Client: Which surface of the target does my antibody Fv cover?

Consultant: A patch of helices and neighbouring loops on the endonuclease domain of the replication-associated protein (Rep) from porcine circovirus 1.

Client: Here are the starting sequences.

Target: PQPHKRWVFTLNNPSEEEKNKIRELPISLFDYFVCGEEGLEEGRTPHLQGFANFAKKQTFNKVKWYFGARCHIEKAKGTDQQNKEYCSKEGHILIECGAP

Binder: VH: EVQLVQSGAEVKKPGSSVKVSCKASGYTSDDATYSWVRQAPGQGLEWMGEIDVVDGETYYAQKFQGRVTITADESTSTAYMELSSLRSEDTAVYYCARQDYGEDPGIYWGQGTLVTVSS VL: NFMLTQPHSVSESPGKTVTISCTRSSGSIRDSFIQWYQQRPGSAPTTVIYRTSDRQSGVPDRFSGSIDSSSNSASLTISGLKTEDEADYYCQSFDFSLDSSVFGGGTKLTVL

Modelled complex:
């Protein structure tokens, strides 16, 4: 597995436990981390939309281990700022740490 | 299921070195961290260091810096810990532990290797 | 760098609940994950909790891990205590400033 520094993730229909585990991730793991809640309006699927610039490169397996087995993850595209704007676009921030 | 089997007990003289092996099986991902932890008679657990097998990066406790070398051989699924300049206070059971990131994640422990340092 | 402080021993009767604490001396308990290991007499350690609150496969759900930021501590809680739970318990965390793991001193749990 080839490690990569910057990742995005989504998690559909997150439980309160799953959200709490995201909130409680050690901040020392990240240079920048943001996770927003989206789809909260009636008729939409609630989901988490997150972006991580890890302090050290991480493999796919480690990223999935950090964020949870149910998460969909991909290598990030765009800048940290672009991903911050994307993950915070609906205005409900679950957690944000570090600087883009 | 992940299993770790360590090499057998050793009796060593002061000033010599020991190299302990830790062979892993039953894992579904090659992505892992191996840690080495020792326990002197009647004492608690003491971390010595670790290696990330993907990039070969090692971390060592300050106490052992310069005396410990941790390596891994992915072709044989085996981690090694070598401790040099042995003294009597190095008498302990040496454990390996493997952080698994695969389908059965967690931390799995070897059975321990007794190293006795005596003249 | 920091230390993790555990009580030297705790005891409780079968069927009851016990909590073993692990207090971090400096910096925040939230700076890194907390692991909990069980070691029965004469045996190698086994993992009970990793990532602060996740149970290792095969560990009964009566074992749980948590943290409390106000006391800067982690806790291992064992409900429905059984005599087989009698063991030494160690907490462990990682010090990112030293790139080193830190173990607590261990807690001997006696089930009477």
């Amino acid at each position: 597995p080839q490690p990569h520094k910057r990742w995005v993730f989504t998690l559909n229909n997150p439980s309160e436990e799953e959200k709490n585990k995201i909130r409680e991730l050690p901040i020392s793991l990240f240079d920048y981390f943001v996770c927003g809640e989206e789809g909260l309006e009636e008729g939409r699927t609630p989901h988490l939309q997150g972006f991580a610039n890890f302090a050290k490169k991480q493999t796919f397996n480690k990223v999935k281990w950090y964020f949870g087995a149910r998460c969909h993850i991909e290598k990030a595209k765009g800048t940290d700022q672009q991903n911050k704007e994307y993950c915070s676009k609906e205005g409900h921030i679950l957690i944000e740490c570090g600087a883009p | 299921e992940v299993q770790l089997v360590q090499s057998g007990a050793e009796v060593k003289k002061p000033g010599s070195s020991v190299k302990v092996s830790c062979k892993a099986s039953g894992y579904t991902s090659d992505d892992a961290t191996y840690s080495w932890v020792r326990q002197a008679p009647g004492q608690g657990l003491e971390w010595m260091g670790e290696i990330d097998v993907v990039d070969g990066e090692t971390y060592y406790a300050q106490k052992f810096q310069g005396r410990v070398t941790i390596t891994a051989d992915e072709s044989t699924s085996t981690a090694y810990m070598e401790l040099s300049s042995l003294r009597s206070e190095d008498t302990a059971v040496y454990y390996c532990a493997r952080q698994d990131y695969g389908e059965d994640p967690g931390i799995y422990w070897g059975q321990g290797t007794l190293v006795t340092v005596s003249s | 760098n920091f230390m993790l402080t555990q009580p030297h021993s705790v005891s409780e009767s079968p069927g009851k609940t016990v909590t073993i604490s692990c207090t971090r001396s400096s910096g925040s308990i939230r700076d890194s994950f907390i692991q909990w290991y069980q070691q029965r007499p004469g045996s190698a350690p086994t993992t009970v909790i990793y990532r602060t609150s996740d149970r290792q496969s095969g560990v009964p759900d009566r074992f749980s891990g948590s943290i409390d930021s106000s006391s800067n501590s982690a806790s291992l809680t064992i409900s429905g205590l059984k005599t087989e739970d009698e063991a030494d318990y160690y907490c462990q965390s990682f010090d990112f400033s030293l790139d080193s793991s830190v173990f607590g001193g261990g807690t001997k749990l006696t089930v009477l």

Consultant: Nothing here is measured; structures and binding outcomes alike are computed. Numbering runs sequentially along each chain, and I label binder residues heavy or light. Both chains gather around target Trp65. The heavy chain also covers target Thr59, Asn61 and Lys62, while the light chain reaches from target Lys21 to Ser28. Each candidate is compared with the parent sequence, the best design so far.

Client: Heavy Tyr101 rests against target Asn61, Lys62 and Trp65, while heavy Ala32 and Thr33 make no lasting contact. Would heavy Ala32→Ser, Thr33→Val and Tyr101→Phe strengthen the grip?

Consultant: No, predicted binding stays roughly where it is, so the parent stays. Heavy Phe101 meets the same residues, suggesting that the hydroxyl is dispensable.

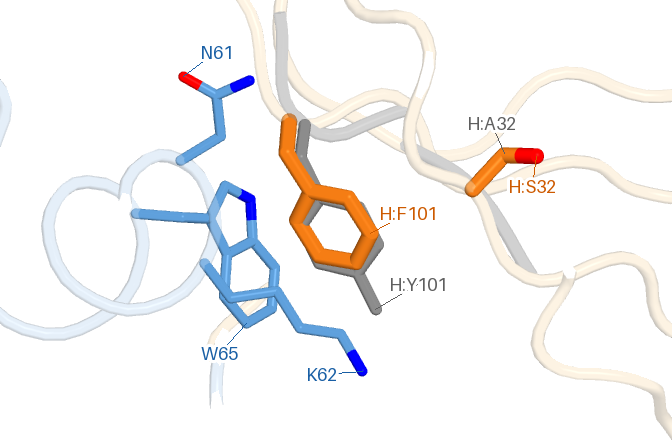
Heavy Tyr101→Phe and Ala32→Ser with target Asn61, Lys62 and Trp65; old side chains are gray, new ones orange and target residues blue. The close-ups each come from a single predicted structure, whose polar contacts are dashed; the description keeps to bonds found in a majority of the models.

Client: Heavy Pro105 leans on target Trp65. Light Arg30 hydrogen-bonds to the target Arg23 backbone and touches target Glu24, and light Ser32 grazes target Pro26. Is heavy Pro105→Val with light Arg30→Asn and Ser32→Trp worth synthesizing for tighter binding?

Consultant: Probably not; predicted binding looks unchanged. Heavy Val105 keeps its neighbour, light Trp32 covers target Pro26 and Leu29, and light Asn30 bonds backbone to backbone with target Ile27. These gains may only offset the lost arginine contacts.

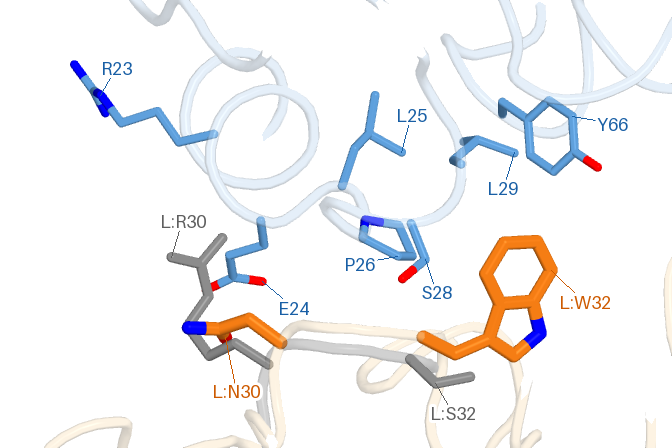
Light Arg30→Asn and Ser32→Trp with target Arg23, Glu24, Pro26 and Leu29.

Client: Take those same light positions, beside target Arg23, Glu24 and Pro26. Weaker or stronger with light Arg30→Leu and Ser32→Leu?

Consultant: Neither, as modelled. Both leucines merely skim the target, probably burying too little surface to matter.

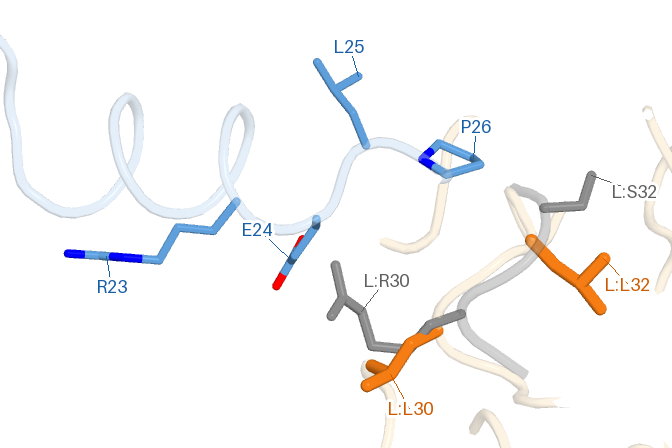
Light Arg30→Leu and Ser32→Leu with target Arg23 through Pro26.

Client: Light Asp31 brushes target Pro26 through Ser28, and light Phe96 lies against target Ser28. Light Asp31→Gly and Phe96→Tyr, plus heavy Tyr101→Phe: keep or toss?

Consultant: Either; computed binding is unaffected, and the parent stands. Light Tyr96 adds target Leu29, while heavy Phe101 leaves target Asn61. Both positions remain aromatic, which may explain the tolerance.

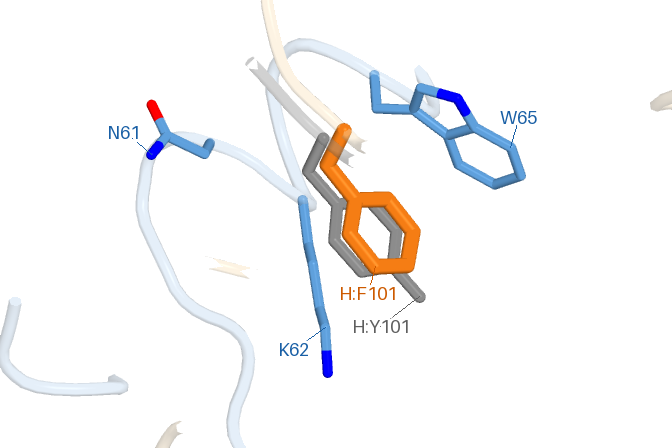
Heavy Tyr101→Phe with target Asn61, Lys62 and Trp65.

Client: Heavy Asp100 just reaches target Trp65, and light Arg30 and Asp31 border target Arg23 through Ser28. Would heavy Asp100→Tyr with light Arg30→Leu and Asp31→Phe be a gain or a loss?

Consultant: A predicted loss. Light Phe31 settles on target Pro26 and Ile27, but light Leu30 lacks arginine's hydrogen bond and heavy Tyr100 finds no stable partner. The contacts don't single out a cause.

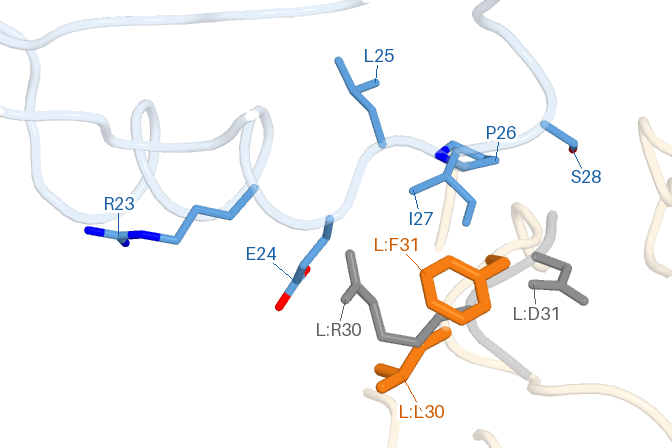
Light Arg30→Leu and Asp31→Phe with target Arg23 through Ser28.

Client: Heavy Asp31 hydrogen-bonds to target Thr59 and touches target Asn61, heavy Glu57 has no regular partner, and light Asp54 forms a salt bridge with target Lys21. Do heavy Asp31→Ser and Glu57→Gln with light Asp54→Glu enhance binding?

Consultant: No, predicted binding is unaltered. Serine keeps the hydrogen bond and glutamate the salt bridge, so they plausibly do the same jobs.

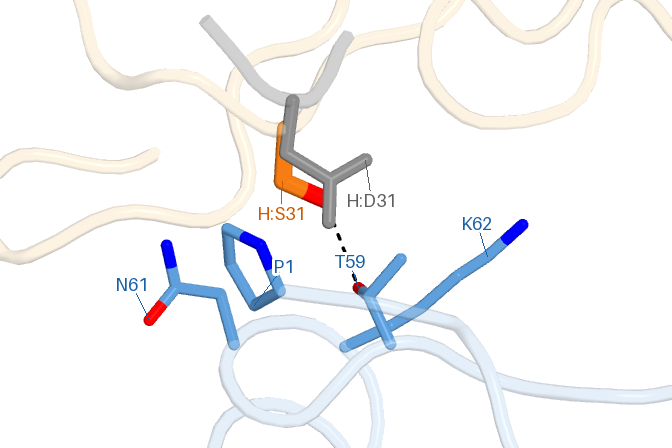
Heavy Asp31→Ser with target Thr59, Asn61 and Lys62.

Client: Heavy Ile107 and light Ser100 lack stable contacts, unlike heavy Tyr101 beside target Trp65. Would heavy Tyr101→Phe and Ile107→Val with light Ser100→Ile strengthen the grip?

Consultant: No, modelled binding stays about level. The ring still meets target Lys62 and Trp65, and the other new side chains remain unengaged, apparently adding nothing.

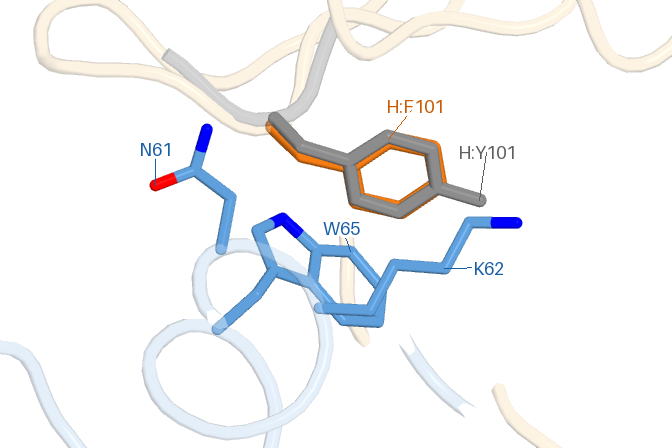
Heavy Tyr101→Phe beside target Asn61, Lys62 and Trp65.

Client: Heavy Gln99 and Tyr101 both touch target Trp65; light Ile34 makes no lasting contact. Is heavy Gln99→Met and Tyr101→Phe with light Ile34→Val worth synthesizing?

Consultant: Yes, likely, though the predicted gain is slight. All three enter the parent sequence. Heavy Met99 and Phe101 lie against target Trp65, and light Arg51 now contacts target Tyr66 and bonds to its backbone. Flexible, nonpolar methionine may suit the indole ring better than glutamine does, but its effect isn't isolated.

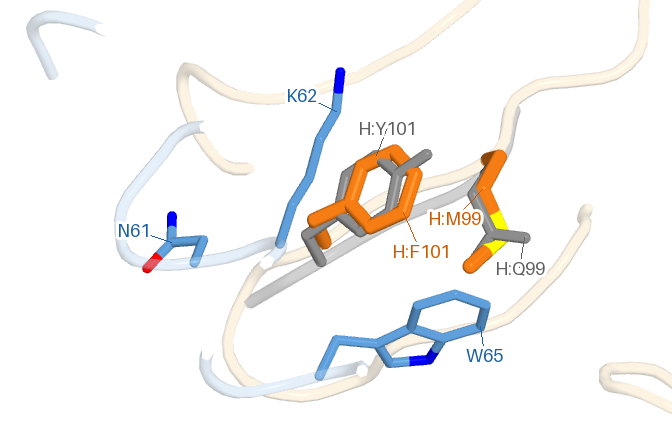
Heavy Tyr101→Phe and Gln99→Met with target Asn61, Lys62 and Trp65.

Client: Heavy Met99 now sits on target Trp65, while heavy Thr33 and Ile107 are unengaged. Weaker or stronger with heavy Thr33→Ala, Met99→Gln and Ile107→Asp?

Consultant: Slightly weaker, by prediction. Heavy Gln99 only grazes target Trp65, and light Arg51 loses its bond to target Tyr66. That fits a preference for methionine, though the other substitutions could contribute.

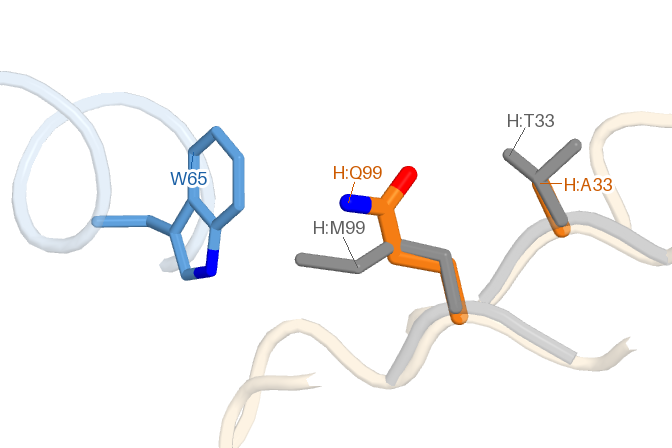
Heavy Met99→Gln and Thr33→Ala with target Trp65.

Client: Light Arg51 lies along target Trp65 and Tyr66, bonding to both backbones, and heavy Met99 touches that same tryptophan. Heavy Met99→Trp with light Arg51→Trp: keep or toss?

Consultant: Toss; predicted binding worsens. Light Trp51 keeps the packing without the hydrogen bonds. Heavy Trp99 finds no firm contact, and heavy Phe101 and light Phe33 come off target Trp65. The added bulk may disrupt this cluster.

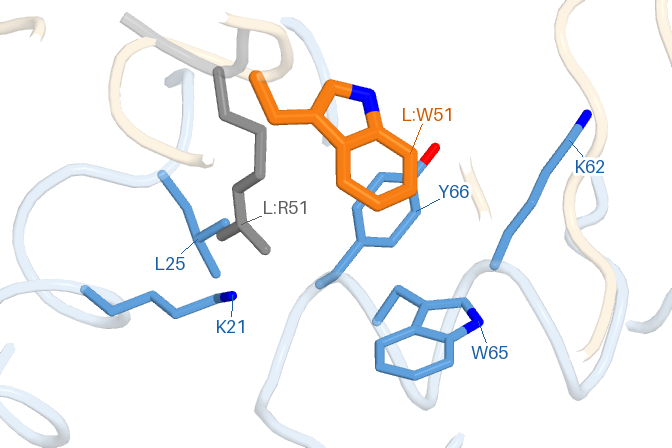
Light Arg51→Trp with target Lys21, Trp65 and Tyr66.

Client: Heavy Val54 touches target Pro3 and Thr59. Light Phe33 spans target Leu25, Pro26, Leu29, Trp65 and Tyr66, sharing the last two with light Arg51. Does heavy Val54→His with light Phe33→Trp and Arg51→Val enhance binding?

Consultant: No, it sharply reduces predicted binding. Light Trp33 retains only target Pro26 and Tyr66, light Val51 cannot make arginine's bonds, and heavy His54 trades target Pro3 for Pro1. Poorer enclosure of the hydrophobic patch is a likely contributor.

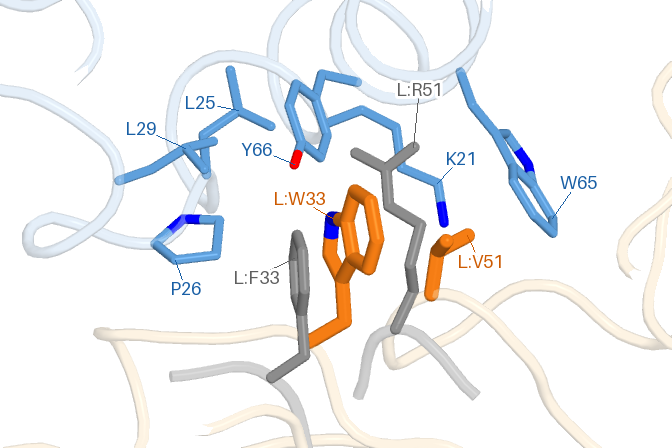
Light Phe33→Trp and Arg51→Val with target Leu25, Pro26, Trp65 and Tyr66.

Client: Heavy Tyr59 hydrogen-bonds to target Lys56 and light Ser53 to target Lys21, while heavy Phe101 covers target Asn61, Lys62 and Trp65. Would heavy Tyr59→Trp and Phe101→Glu with light Ser53→Lys be a gain or a loss?

Consultant: A large predicted loss. The binder's placement is too uncertain to describe contacts. Replacing a packed ring with a charge could be costly, as could putting lysine beside lysine, but that is conjecture.

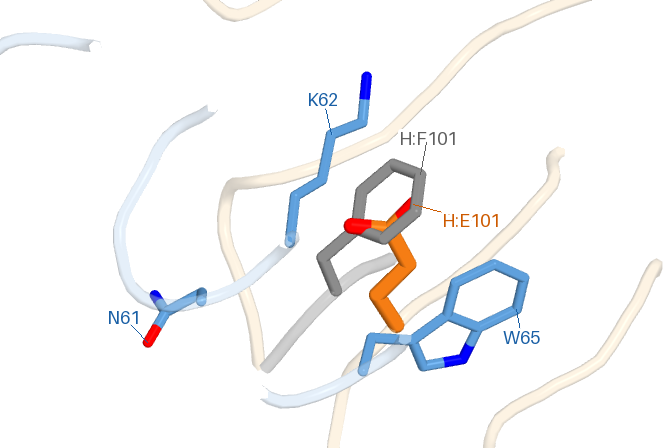
Heavy Phe101→Glu with target Asn61, Lys62 and Trp65.

Client: In the parent, heavy Phe101 has those same neighbours, and light Arg30 only skims target Arg23, Glu24, Pro26 and Ile27. Do heavy Phe101→Tyr and light Arg30→Met enhance binding?

Consultant: No, it is expected to stay much the same. Heavy Tyr101 holds target Lys62 and Trp65, and light Met30 remains peripheral, so little seems to be at stake.

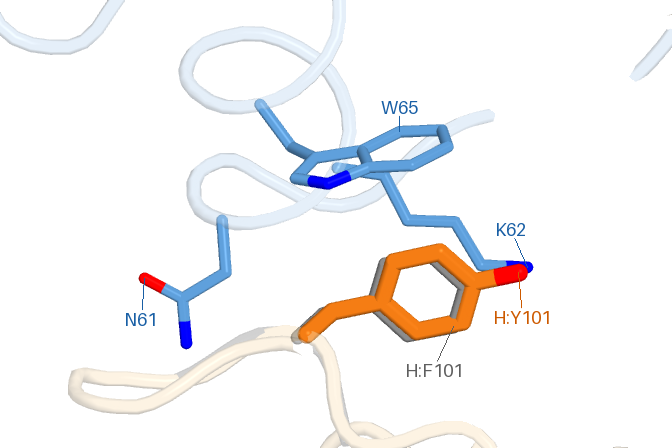
Heavy Phe101→Tyr with target Asn61, Lys62 and Trp65.

Client: The light Asp31 backbone bonds to target Ser28, light Ser32 brushes target Pro26, and heavy Glu57 is unengaged. Would heavy Glu57→Asp with light Asp31→Asn and Ser32→Gly strengthen the grip?

Consultant: Yes, slightly, in the prediction, and this becomes the parent sequence. Light Asn31 keeps the bond and nestles against target Ser28, while light Arg30 pairs backbones with target Ile27. A neutral amide and a flexible glycine may let the loop settle closer.

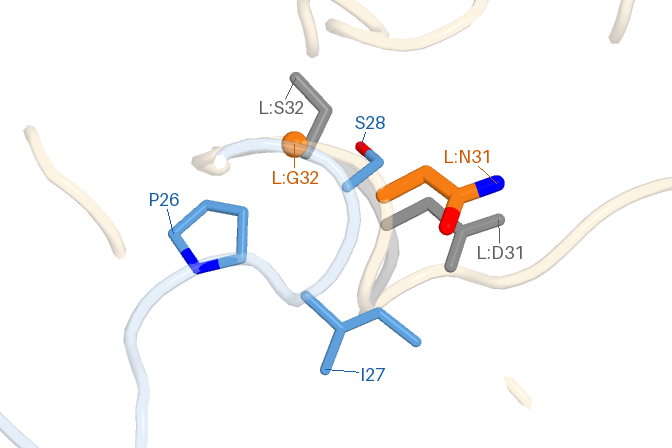
Light Asp31→Asn and Ser32→Gly with target Pro26, Ile27 and Ser28.

Client: With light Asn31 on target Ser28 and light Gly32 near target Pro26, is a candidate with light Asn31→Asp and Gly32→Ser worth synthesizing?

Consultant: No, it is predicted to bind worse. The packing on target Ser28 and the bond to target Ile27 disappear. Since heavy Asp57 remains, this points to the light pair as the source of the earlier gain, without separating the two.

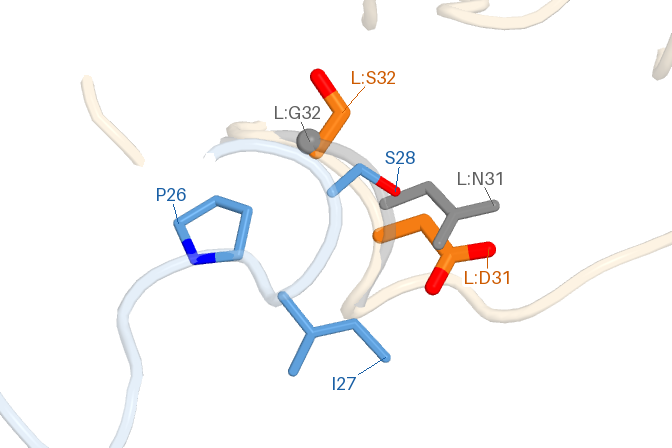
Light Asn31→Asp and Gly32→Ser with target Pro26, Ile27 and Ser28.

Client: Heavy Phe101 meets target Lys62 and Trp65, and light Phe96 covers target Pro26, Ser28 and Leu29. Weaker or stronger with heavy Phe101→Trp and light Phe96→Met?

Consultant: Weaker, as computed. Heavy Trp101 keeps both neighbours, but light Met96 misses target Pro26 and light Arg51 lets go of target Tyr66. A six-membered ring may fit better at either site.

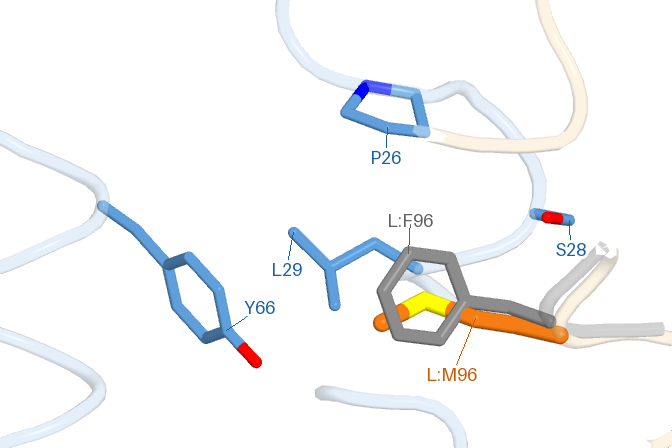
Light Phe96→Met with target Pro26, Ser28, Leu29 and Tyr66.

Client: Light Thr52 hardly reaches target Glu24, and light Ser100 has no stable partner. Light Thr52→Arg and Ser100→Val: keep or toss?

Consultant: Keep; predicted binding improves, and both join the parent sequence. Light Arg52 hydrogen-bonds to the target Glu24 backbone, while light Val100 remains unengaged. Arginine's reach is a plausible reason, though the substitutions arrive together.

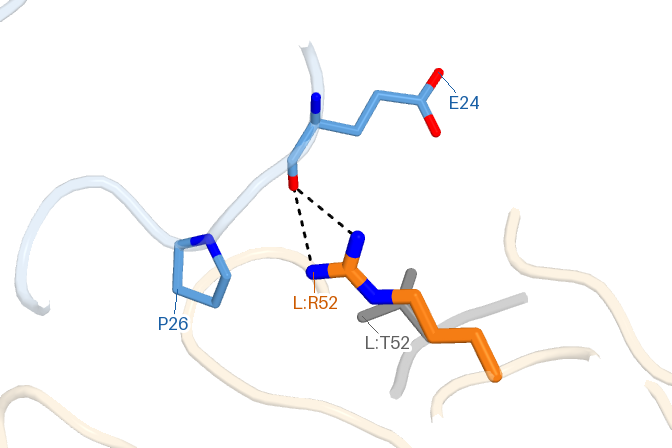
Light Thr52→Arg with target Glu24 and Pro26.

Client: Besides that bond from light Arg52, light Phe96 touches target Pro26 and Leu29, and light Asp99 forms a salt bridge with target Lys56. Would light Arg52→Asn, Phe96→Tyr and Asp99→Tyr be a gain or a loss?

Consultant: Neither one, by prediction, so the parent stands. Light Asn52 loses the bond, light Tyr96 adds target Ser28, and light Tyr99 rests on target Lys56, which now pairs with heavy Asp55. These changes may cancel, or the arginine's bond may matter less than it seems.

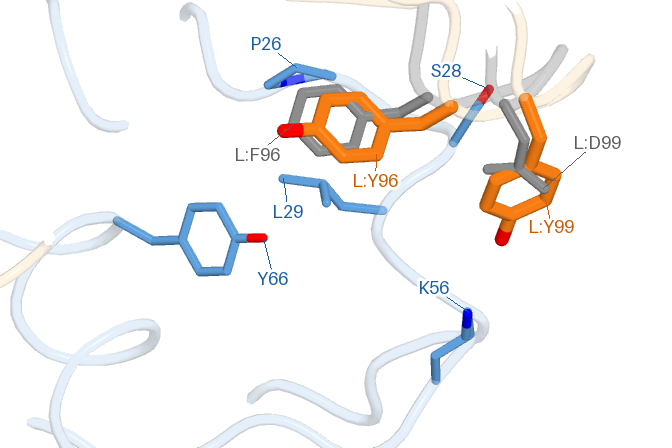
Light Phe96→Tyr and Asp99→Tyr with target Pro26, Ser28, Leu29 and Lys56.

Client: Heavy Asp57 has no lasting contact, and heavy Phe101 meets target Asn61, Lys62 and Trp65. Do heavy Asp57→Glu and Phe101→Tyr enhance binding?

Consultant: No, modelled binding is unaltered. Heavy Tyr101 keeps those contacts and heavy Glu57 merely brushes target Lys56, so both exchanges appear conservative.

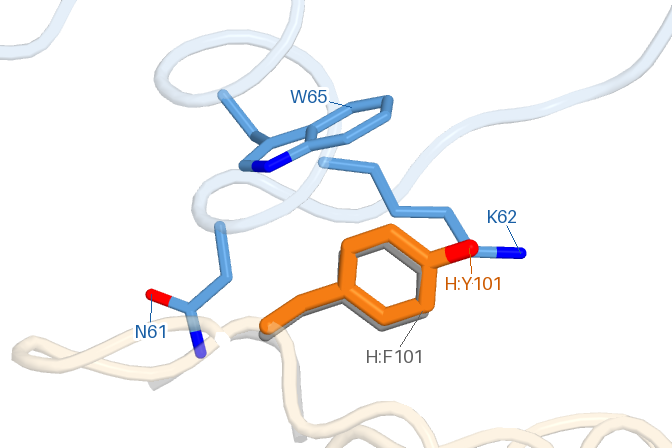
Heavy Phe101→Tyr beside target Asn61, Lys62 and Trp65.

Client: Which design comes out best overall?

Consultant: The one carrying heavy Glu57→Asp, Gln99→Met and Tyr101→Phe, with light Asp31→Asn, Ser32→Gly, Ile34→Val, Thr52→Arg and Ser100→Val. It is predicted to bind far better than the start, with a confidently modelled interface.

Final sequence: VH: EVQLVQSGAEVKKPGSSVKVSCKASGYTSDDATYSWVRQAPGQGLEWMGEIDVVDGDTYYAQKFQGRVTITADESTSTAYMELSSLRSEDTAVYYCARMDFGEDPGIYWGQGTLVTVSS VL: NFMLTQPHSVSESPGKTVTISCTRSSGSIRNGFVQWYQQRPGSAPTTVIYRRSDRQSGVPDRFSGSIDSSSNSASLTISGLKTEDEADYYCQSFDFSLDVSVFGGGTKLTVL

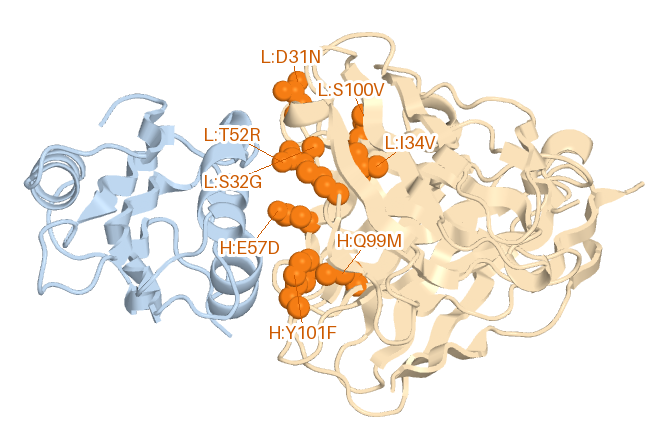
The final complex, with the target pale blue, the binder pale orange and side chains that differ from the start as orange spheres.

Client: So what does this target want from a binder?

Consultant: The predictions favor a snug, largely nonpolar collar around target Trp65: methionine at heavy 99, phenylalanine or tyrosine at heavy 101, phenylalanine at light 33, and arginine at light 51 bonding to the backbone of target Trp65 and Tyr66. Along target Pro26 to Leu29, they favor light Asn31 with Gly32, and phenylalanine or tyrosine at light 96. Light Arg52 may help by reaching the target Glu24 backbone.

Around the rim, the favored design keeps polar partners: heavy Asp52 for target Lys62, an acid at light 54 for target Lys21, and hydrogen bonds from heavy 31 and 59 to target Thr59 and Lys56, respectively.

Grouped substitutions leave individual blame uncertain, but the predictions argue against crowding target Trp65 with tryptophans, putting a charge at heavy 101, or giving up light Arg51. Extra hydrophobic bulk at light 30 to 32 brings no predicted benefit.